The target was a VRR-NUC domain-containing protein from Bacteroidaceae, modelled as a chain that may represent just one domain of the full protein. Its partner was a largely helical minibinder of 93 residues.

Target sequence: MTEEDIRKLEVKYSETKIQHICVTWFRETFPNVGPLLFAIPNGGIRTKKSGAMRKYEGAIAGVADLILLFPRGGKSSLCIEMKTPHVKGKRAGTQSDEQKEWQALVEKYGSVYVVCHGLIEFINSVCYYLKADPQPYINNVLRNYYKLI

Starting binder sequence: SIDDLSEDELEDRARTLLSDIRSVRKNPAGGDIDRSDFSDSDRRELRKYYNKAADKKLSPEEKKKLKSLISKFFAGFFASSSDEEIAELKKPR

Here is the predicted structure of the unmutated complex.
């Protein structure tokens, strides 16, 4: 299996499925700190909560999908927005104004913000942040992808 | 390791590197990794050898040069990491 084979599969996945795969990979790979990577639930049709109730509880528009609350390299955390890989011939999606504002805020106050288009970009970004060579982790995923999913 | 990669694996690795280099968003997660040693000349050579690998025209000497360029790009990771620190993260809870 190649990195391109994984990207081709991911075009067919929901963002939620890609996020699940990424979190599973992280927690299996770095078990000691696995719970420090966690999701920020977005309000949606499945929550049934009104926008006013979400705001009352403290929800903020534009927050990243995942946060790695592990200080590294003088940065406080790694904030990760998950997206599907680009489809050839399609215009890439853009961040909302709320996402841009939130990104600017966390970057100003010492966190890193990345957008990851699938598992390979997620592995690269996590490994870069942790100061680890991503190649062995990518190679392991290429050999063992179906065990991960 | 990079030395064990097939020509197809080298092609995939080089494509990923070219995408990271050419991206409007440089990967911010590596913001303190020193990449000053990876020159515009190195980027042009990486593209040349990637294109040759994609066309299945990569000689053994050119394969060695491509592997060297890939290793050069990642040299900053090893200068700033501790094997002990990474090993700790991998321990069972």
């Amino acid at each position: 299996m190649t990195e391109e084979d994984i990207r081709k599969l991911e075009v067919k996945y929901s963002e939620t499925k890609i996020q699940h795969i990424c979190v599973t990979w992280f927690r299996e790979t770095f078990p000691n700190v696995g719970p420090l990577l966690f999701a920020i639930p977005n309000g949606g049709i499945r929550t049934k909560k009104s926008g006013a109730m979400r705001k009352y509880e403290g929800a903020i528009a534009g927050v990243a999908d995942l946060i790695l609350l592990f200080p590294r390299g003088g940065k406080s955390s790694l904030c990760i927005e998950m997206k599907t890989p680009h489809v050839k011939g399609k215009r890439a999606g853009t961040q909302s104004d709320e996402q841009k504002e939130w990104q600017a805020l966390v970057e100003k106050y010492g966190s890193v913000y990345v957008v990851c288009h699938g598992l390979i970009e997620f592995i690269n970004s996590v490994c870069y942040y942790l100061k680890a060579d991503p190649q062995p982790y990518i190679n392991n995923v290429l050999r063992n992808y179906y065990k991960l999913i | 390791s990079i030395d064990d990669l097939s020509e197809d694996e080298l092609e995939d690795r080089a494509r990923t590197l070219l995408s990271d280099i050419r991206s409007v968003r440089k990967n911010p997660a590596g913001g303190d990794i020193d990449r000053s040693d990876f020159s515009d000349s190195d980027r042009r050579e990486l593209r040349k050898y990637y294109n040759k690998a994609a066309d299945k025209k990569l000689s053994p000497e050119e394969k060695k040069k491509l592997k060297s360029l890939i290793s050069k790009f990642f040299a900053g990771f090893f200068a700033s990491s501790s094997d002990e620190e990474i090993a700790e993260l991998k321990k069972p809870r």

The site had two adjoining parts. One ran along the target helix bearing Ser125 and Tyr128 and through a loop to Asp133 and Gln135, and was met by the binder's first, second and fourth helices. The other was a hydrophobic patch formed by the target's Phe30, Val33, Phe70 and Leu130. The binder's Leu89, in its fifth helix, rested there, while the surrounding backbone hydrogen-bonded to the target's Asn32.

All structures and outcomes described here were computed, and none was measured in an experiment. Each variant was compared with the best design up to that point, called the parent sequence.

The first variant combined D20T and F77Y. The binder's Asp20, in the first helix, had hydrogen-bonded to the target's Tyr128, and Phe77, in the fourth, had packed against the same ring. The pair was predicted to be beneficial and became the parent sequence. The binder shifted so that Thr20 hydrogen-bonded to the target's Asn124 and lay against Tyr128, which Tyr77 also touched. The binder's Ser19 reached Asn124 too, and its Lys26 formed a salt bridge with the target's Glu121, although its Asn27 and Pro28 lost contacts. A better-seated first helix may explain the gain, but neither mutation could be credited alone.

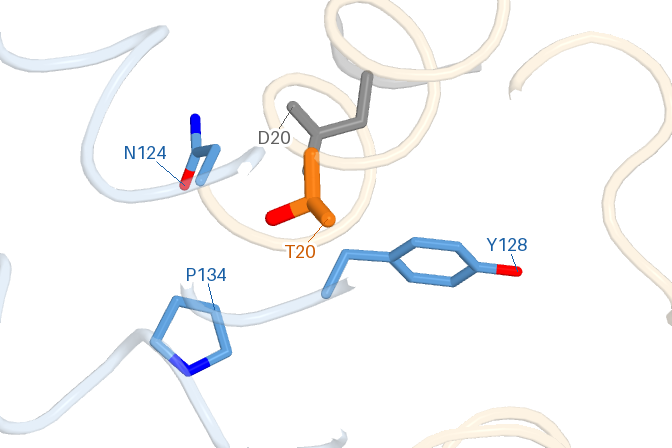
D20T near target Asn124, Tyr128 and Pro134, with the old binder laid onto the new pose; the old side chain is gray, the new one orange and target residues blue. Dashes in these pictures mark polar contacts in a single prediction; the discussion ignores those that don't recur across predictions.

G30L and G76Y replaced glycines in the binder's second and fourth helices, neither of which had lasting contact with the target. The predicted effect was neutral, and the parent sequence was kept. Leu30 settled against the target's Val112, Val114, Tyr128 and Tyr129, while Tyr76 found no partner. Such a nonpolar surface would ordinarily suit leucine, and the contacts did not explain the lack of a gain.

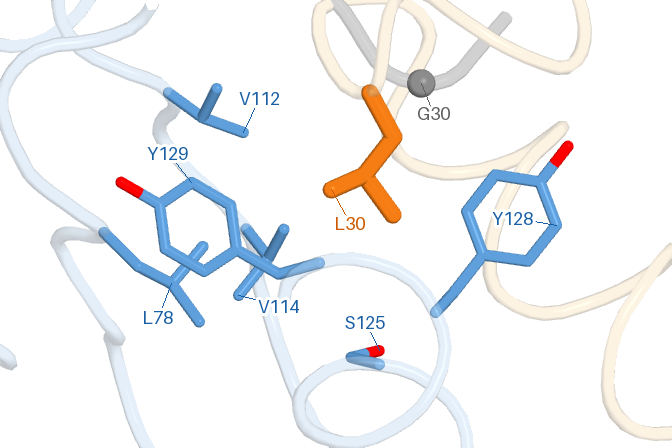
G30L beside target Val112, Val114, Tyr128 and Tyr129.

G30L was then combined with D32S, also in the second helix, and A79S, in the loop after the fourth. None of the original residues had engaged the target consistently. This variant was expected to be a stronger binder, and all three mutations were carried forward. Leu30 covered the same surface as before, plus the target's Ser125, and neither new serine made a persistent contact. Burial of the leucine plausibly helped, but given its earlier neutral showing, the accompanying mutations may have mattered as well.

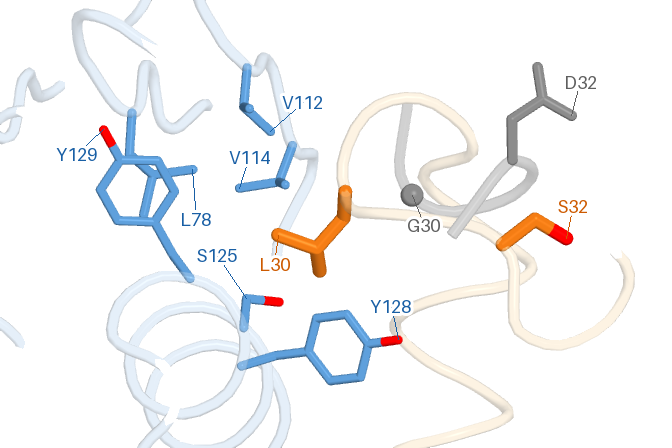
G30L and D32S, shown with target Val112, Val114, Ser125, Tyr128 and Tyr129.

K26A, F74L and R93Q altered widely separated parts of the binder. Lys26 had paired with the target's Glu121, Phe74 had leaned on its Asp133, and the terminal Arg93 had lain along its Pro31, Asn32 and Pro35, with a hydrogen bond to the Pro31 backbone. The combination was predicted to be deleterious and was dropped. Ala26 could not form the salt bridge and Leu74 only grazed Asp133, whereas Gln93 preserved the arginine's contacts and added a bond to the Asn32 backbone. The first two changes were therefore the likelier causes, though they were not separated.

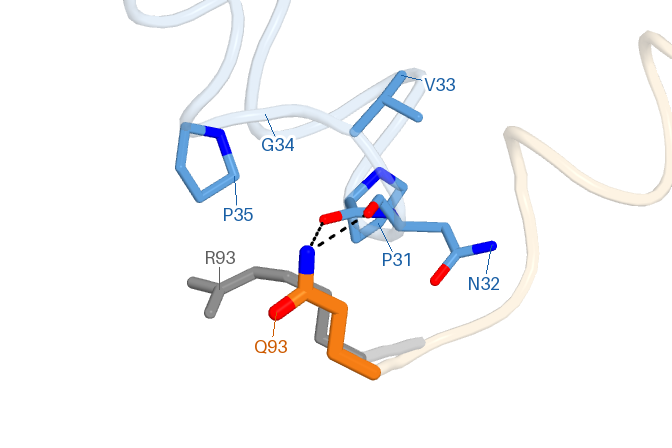
R93Q beside the target stretch from Pro31 to Pro35.

Another variant exchanged two binder arginines through R13H and R93I. Arg13, in the first helix, had formed a salt bridge with the target's Asp133 and packed against Gln135, while Arg93 had bound along the Pro31 segment. These mutations were predicted to destabilize the complex severely and were discarded. No reliable binding arrangement emerged, so new contacts could not be assigned. Histidine is shorter than arginine and mostly uncharged, and isoleucine has no side-chain hydrogen-bond donor, so either might have contributed.

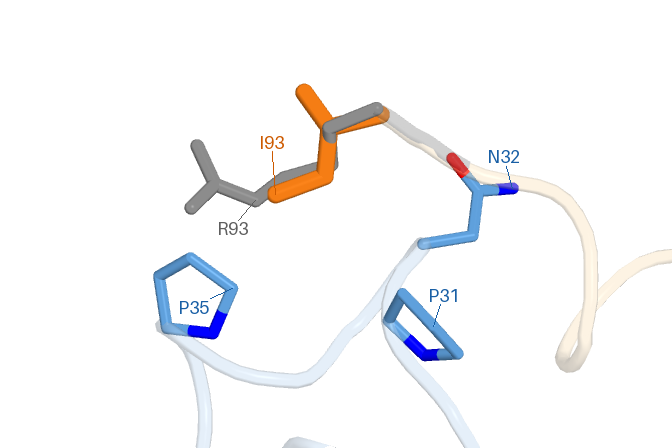
R93I with target Pro31, Asn32 and Pro35.

R13E reversed the charge facing the target's Asp133, and with it came V24R, at a first-helix valine that had packed on the target's Tyr128. A much weaker binder was expected, and the parent sequence stood. The position of the binder was again uncertain. Glutamate would probably be repelled by Asp133, and Arg24 would bring a long, charged side chain into a compact nonpolar contact.

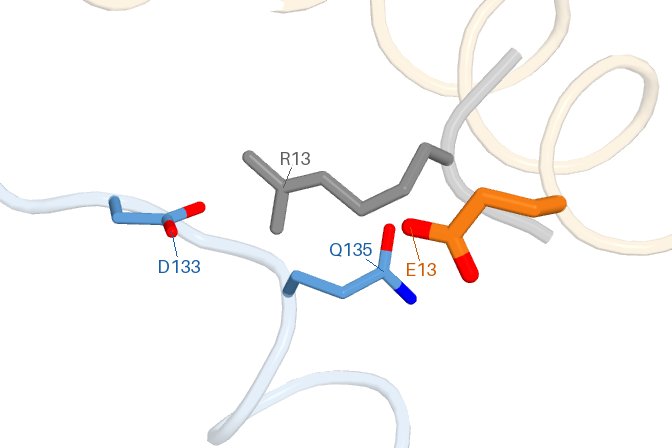
R13E near target Asp133 and Gln135, with the variant laid onto the earlier design's pose.

R13S changed only the binder arginine that met the target's Asp133 and Gln135. Its predicted effect was strongly negative, and it was not retained. This single mutation was enough to leave the binder without a dependable placement. Serine has neither the reach nor the charge of arginine, which suggested that the salt bridge and nearby packing anchored the first helix. Loss of Arg13 could thus have accounted for both preceding results.

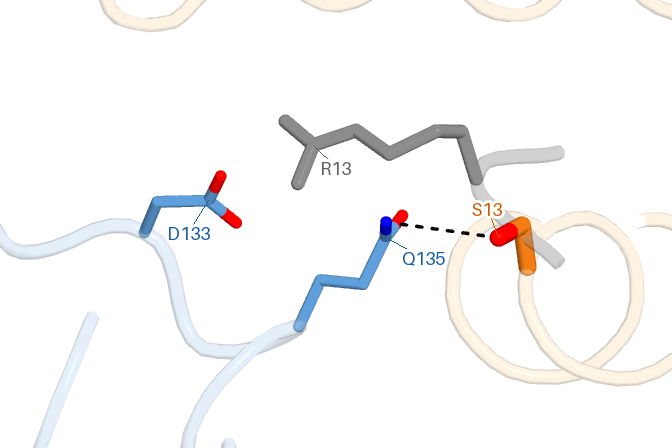
R13S with target Asp133 and Gln135.

V24M and Y77L changed two binder residues that had packed on the target's Tyr128, with Tyr77 also touching Lys131. The variant was predicted to be highly deleterious and was set aside. The binder moved, bringing Met24 to the target's Val112 and Lys75 and leaving Leu77 against Lys131 alone. Arg13 lost its partners, and the binder's Glu9 came close to the like-charged target Glu3. A new salt bridge from binder Asp12 to target Arg7 evidently did not compensate. The compact valine and aromatic tyrosine may together have held the binder in register around Tyr128.

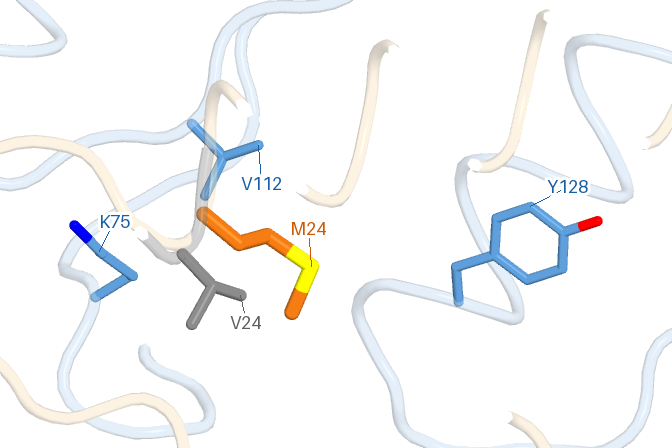
V24M with target Lys75, Val112 and Tyr128, the old binder laid onto the new pose.

A29G removed a methyl group in the binder's second helix that had rested on the target's Glu107 and Val112. The change was predicted to stabilize the complex and entered the parent sequence. Gly29 only brushed those residues, and the binder's Ser19 lost its bond to the target's Asn124, so the contacts offered no clear explanation. Glycine may have relieved crowding or given the backbone useful freedom beside Leu30.

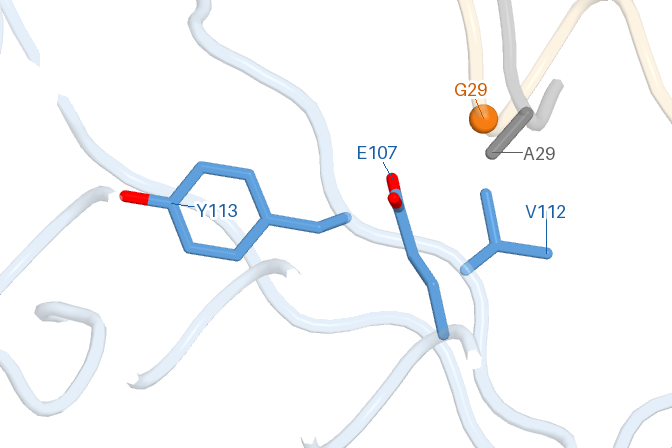
A29G near target Glu107, Val112 and Tyr113.

R13Y and L89Y placed tyrosines in both parts of the site. Arg13 had paired with the target's Asp133, and Leu89 had occupied the patch of Phe30, Val33, Phe70 and Leu130. The predicted effect was large and negative, leaving the parent sequence unchanged. Tyr13 hydrogen-bonded to Asp133 and still touched Gln135, while Tyr89 kept the backbone bond to Asn32 but lost Leu130. A neutral hydrogen bond was probably a poor substitute for the salt bridge, in keeping with the other replacements of Arg13. The rigid ring at position 89 may have added to the cost.

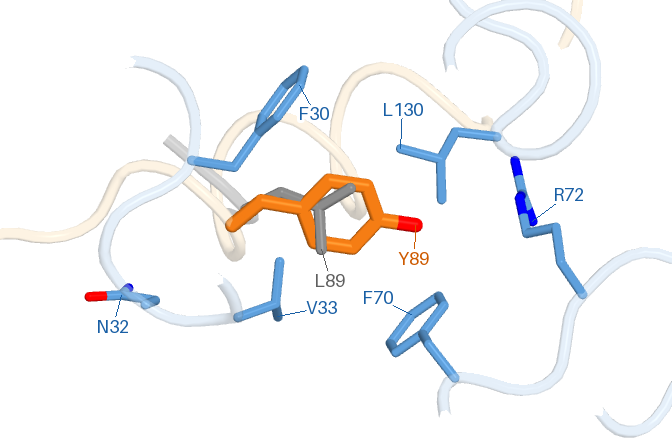
L89Y among target Phe30, Asn32, Val33, Phe70 and Leu130.

T20S, S80R and L89M were introduced together. The binder's Thr20 had bonded to the target's Asn124 and packed on Tyr128, Ser80 had been in marginal contact with Lys131, and Leu89 had sat in the hydrophobic patch. This variant was expected to be a weaker binder and was not pursued. Met89 reproduced the leucine's contacts and Arg80 made no lasting ones, but Ser20 lost the hydrogen bond and the Tyr128 packing. Threonine's methyl group may have both supplied packing and oriented the hydroxyl, although T20S was not examined alone.

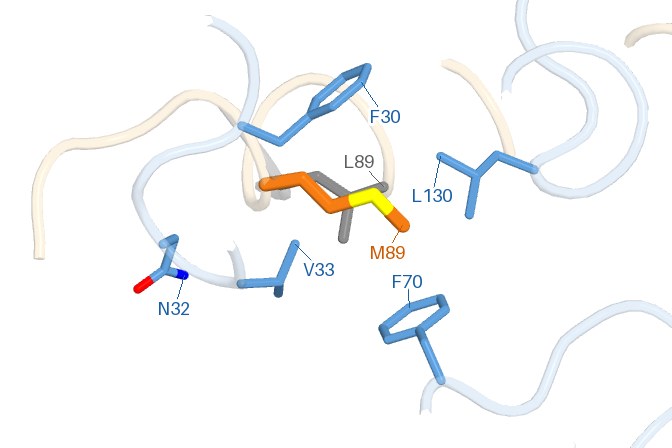
L89M with target Phe30, Val33, Phe70 and Leu130.

F74M replaced the ring in the binder's fourth helix that had lain against the target's Asp133. It was predicted to be neutral and was not adopted. Met74 maintained that contact, though the binder's Arg93 lost its bond to the target's Pro31 backbone. A nonpolar side chain with enough reach apparently sufficed here, aromatic or not.

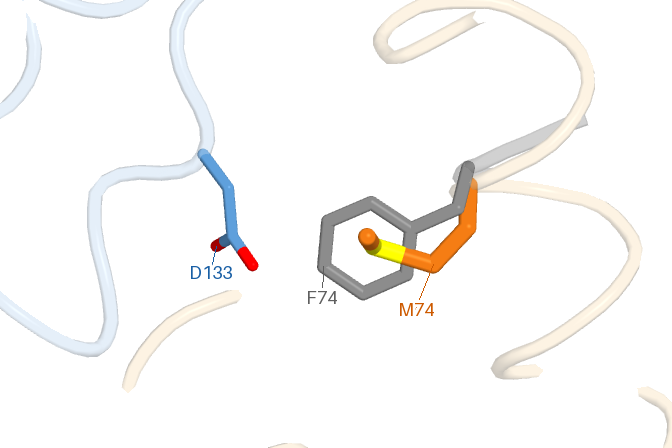
F74M beside target Asp133.

D34L and S81F made two polar binder positions hydrophobic. Asp34, in a loop, had hydrogen-bonded to the target's Tyr128, while Ser81, in the fifth helix, had bonded to its Arg72 and the backbone of Lys131. The pair was predicted to destabilize the complex and was left behind. Leu34 still packed on Tyr128, and Phe81 touched Lys131 and Ala132, but the hydrogen bonds from both positions were gone. Added nonpolar bulk seemingly could not make up for leaving those polar groups without their partners.

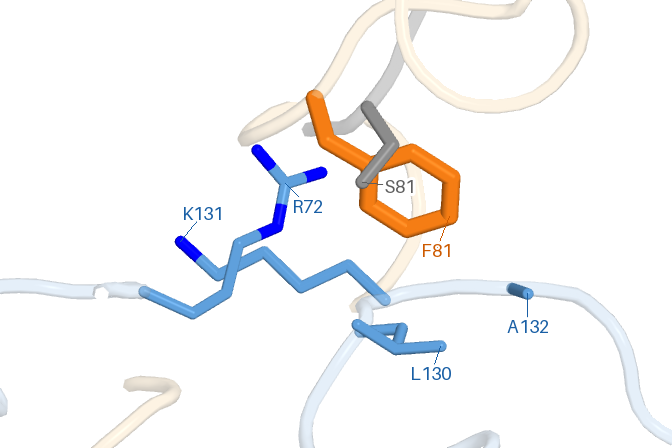
S81F near target Arg72, Lys131 and Ala132.

K90Y altered a fifth-helix lysine of the binder that had packed against the target's Phe30. The mutation was predicted to be deleterious, so the lysine stayed. Tyr90 touched both Phe30 and Tyr137, yet the backbone bond between binder Leu89 and target Asn32 disappeared, as did hydrogen bonds from the binder's Arg93 and Thr20. Accommodating the ring probably displaced the binder's tail, at a cost exceeding the value of the extra packing.

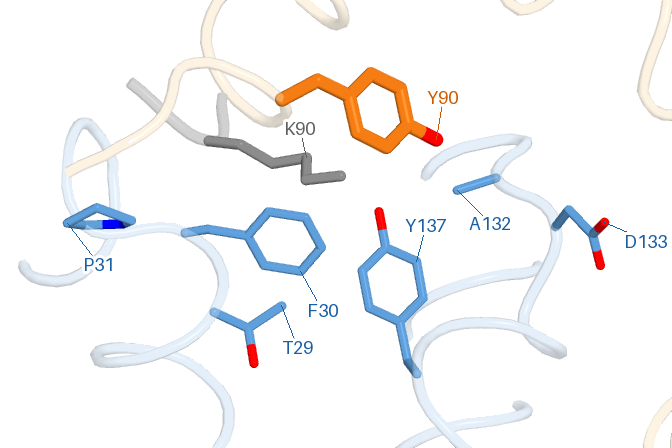
K90Y with target Phe30, Pro31 and Tyr137.

S23T added a methyl group to a first-helix serine of the binder that had only skimmed the target's Glu121, Asn124 and Ser125. The predicted effect was positive, and the variant became the parent sequence. Thr23 hydrogen-bonded to Asn124 and packed against it and Ser125, while the binder's Ser19 regained its bond to Asn124. The branched side chain likely filled a small gap and held its hydroxyl toward the amide, much as proposed for Thr20.

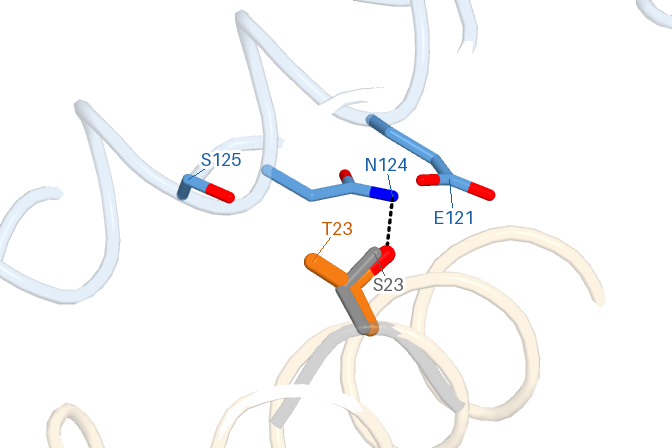
S23T beside target Glu121, Asn124 and Ser125.

A54K, in the binder's third helix, was combined with S71A and G76Y, in its fourth. None of these positions had been in regular contact with the target. The variant was predicted to be neutral and was not carried forward. The new side chains also stayed clear of the interface, which probably explained their small influence, although the binder's Leu30 gained contact with the target's Tyr129.

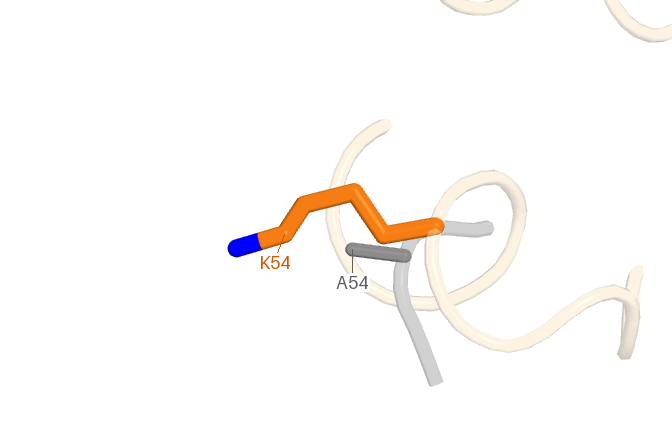
A54K, with no target residue close enough to be drawn.

The best design overall was therefore the one completed by S23T, which also carried D20T, A29G, G30L, D32S, F77Y and A79S. It was expected to be a much stronger binder than the starting design, and its interface was modelled with confidence.

Final binder sequence: SIDDLSEDELEDRARTLLSTIRTVRKNPGLGSIDRSDFSDSDRRELRKYYNKAADKKLSPEEKKKLKSLISKFFAGYFSSSSDEEIAELKKPR

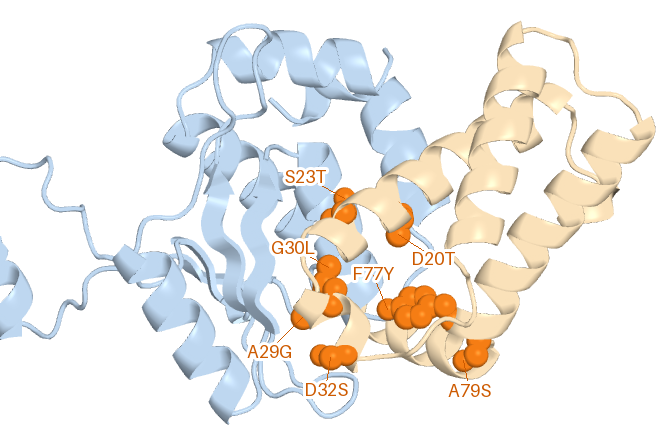
The whole final complex, with the target pale blue, the binder pale orange and side chains that differ from the start as orange spheres.

The predictions most clearly favored a long, positively charged side chain at binder position 13, facing the target's Asp133. Every variant lacking that arginine fared far worse. Along the same helix they favored small hydroxyl-bearing residues toward the target's Asn124, notably threonine at 23 and probably at 20. With less direct support, they favored Lys26 opposite the target's Glu121, and Val24, Leu30 and Tyr77 around its Tyr128, with the leucine extending to Val112 and Val114. Glycine was preferred to alanine at binder position 29, and either phenylalanine or methionine served at 74.

At the other end of the site, the modelled interface rested on an aliphatic residue at binder position 89 in the target's Phe30 patch, together with backbone hydrogen bonds to its Asn32 and a salt bridge from binder Glu85 to target Arg72. The predictions argued against a tyrosine at binder position 90, against trading the hydrogen bonds of binder Asp34 and Ser81 together for hydrophobic bulk, and against disturbing the packing of Val24 and Tyr77 at once.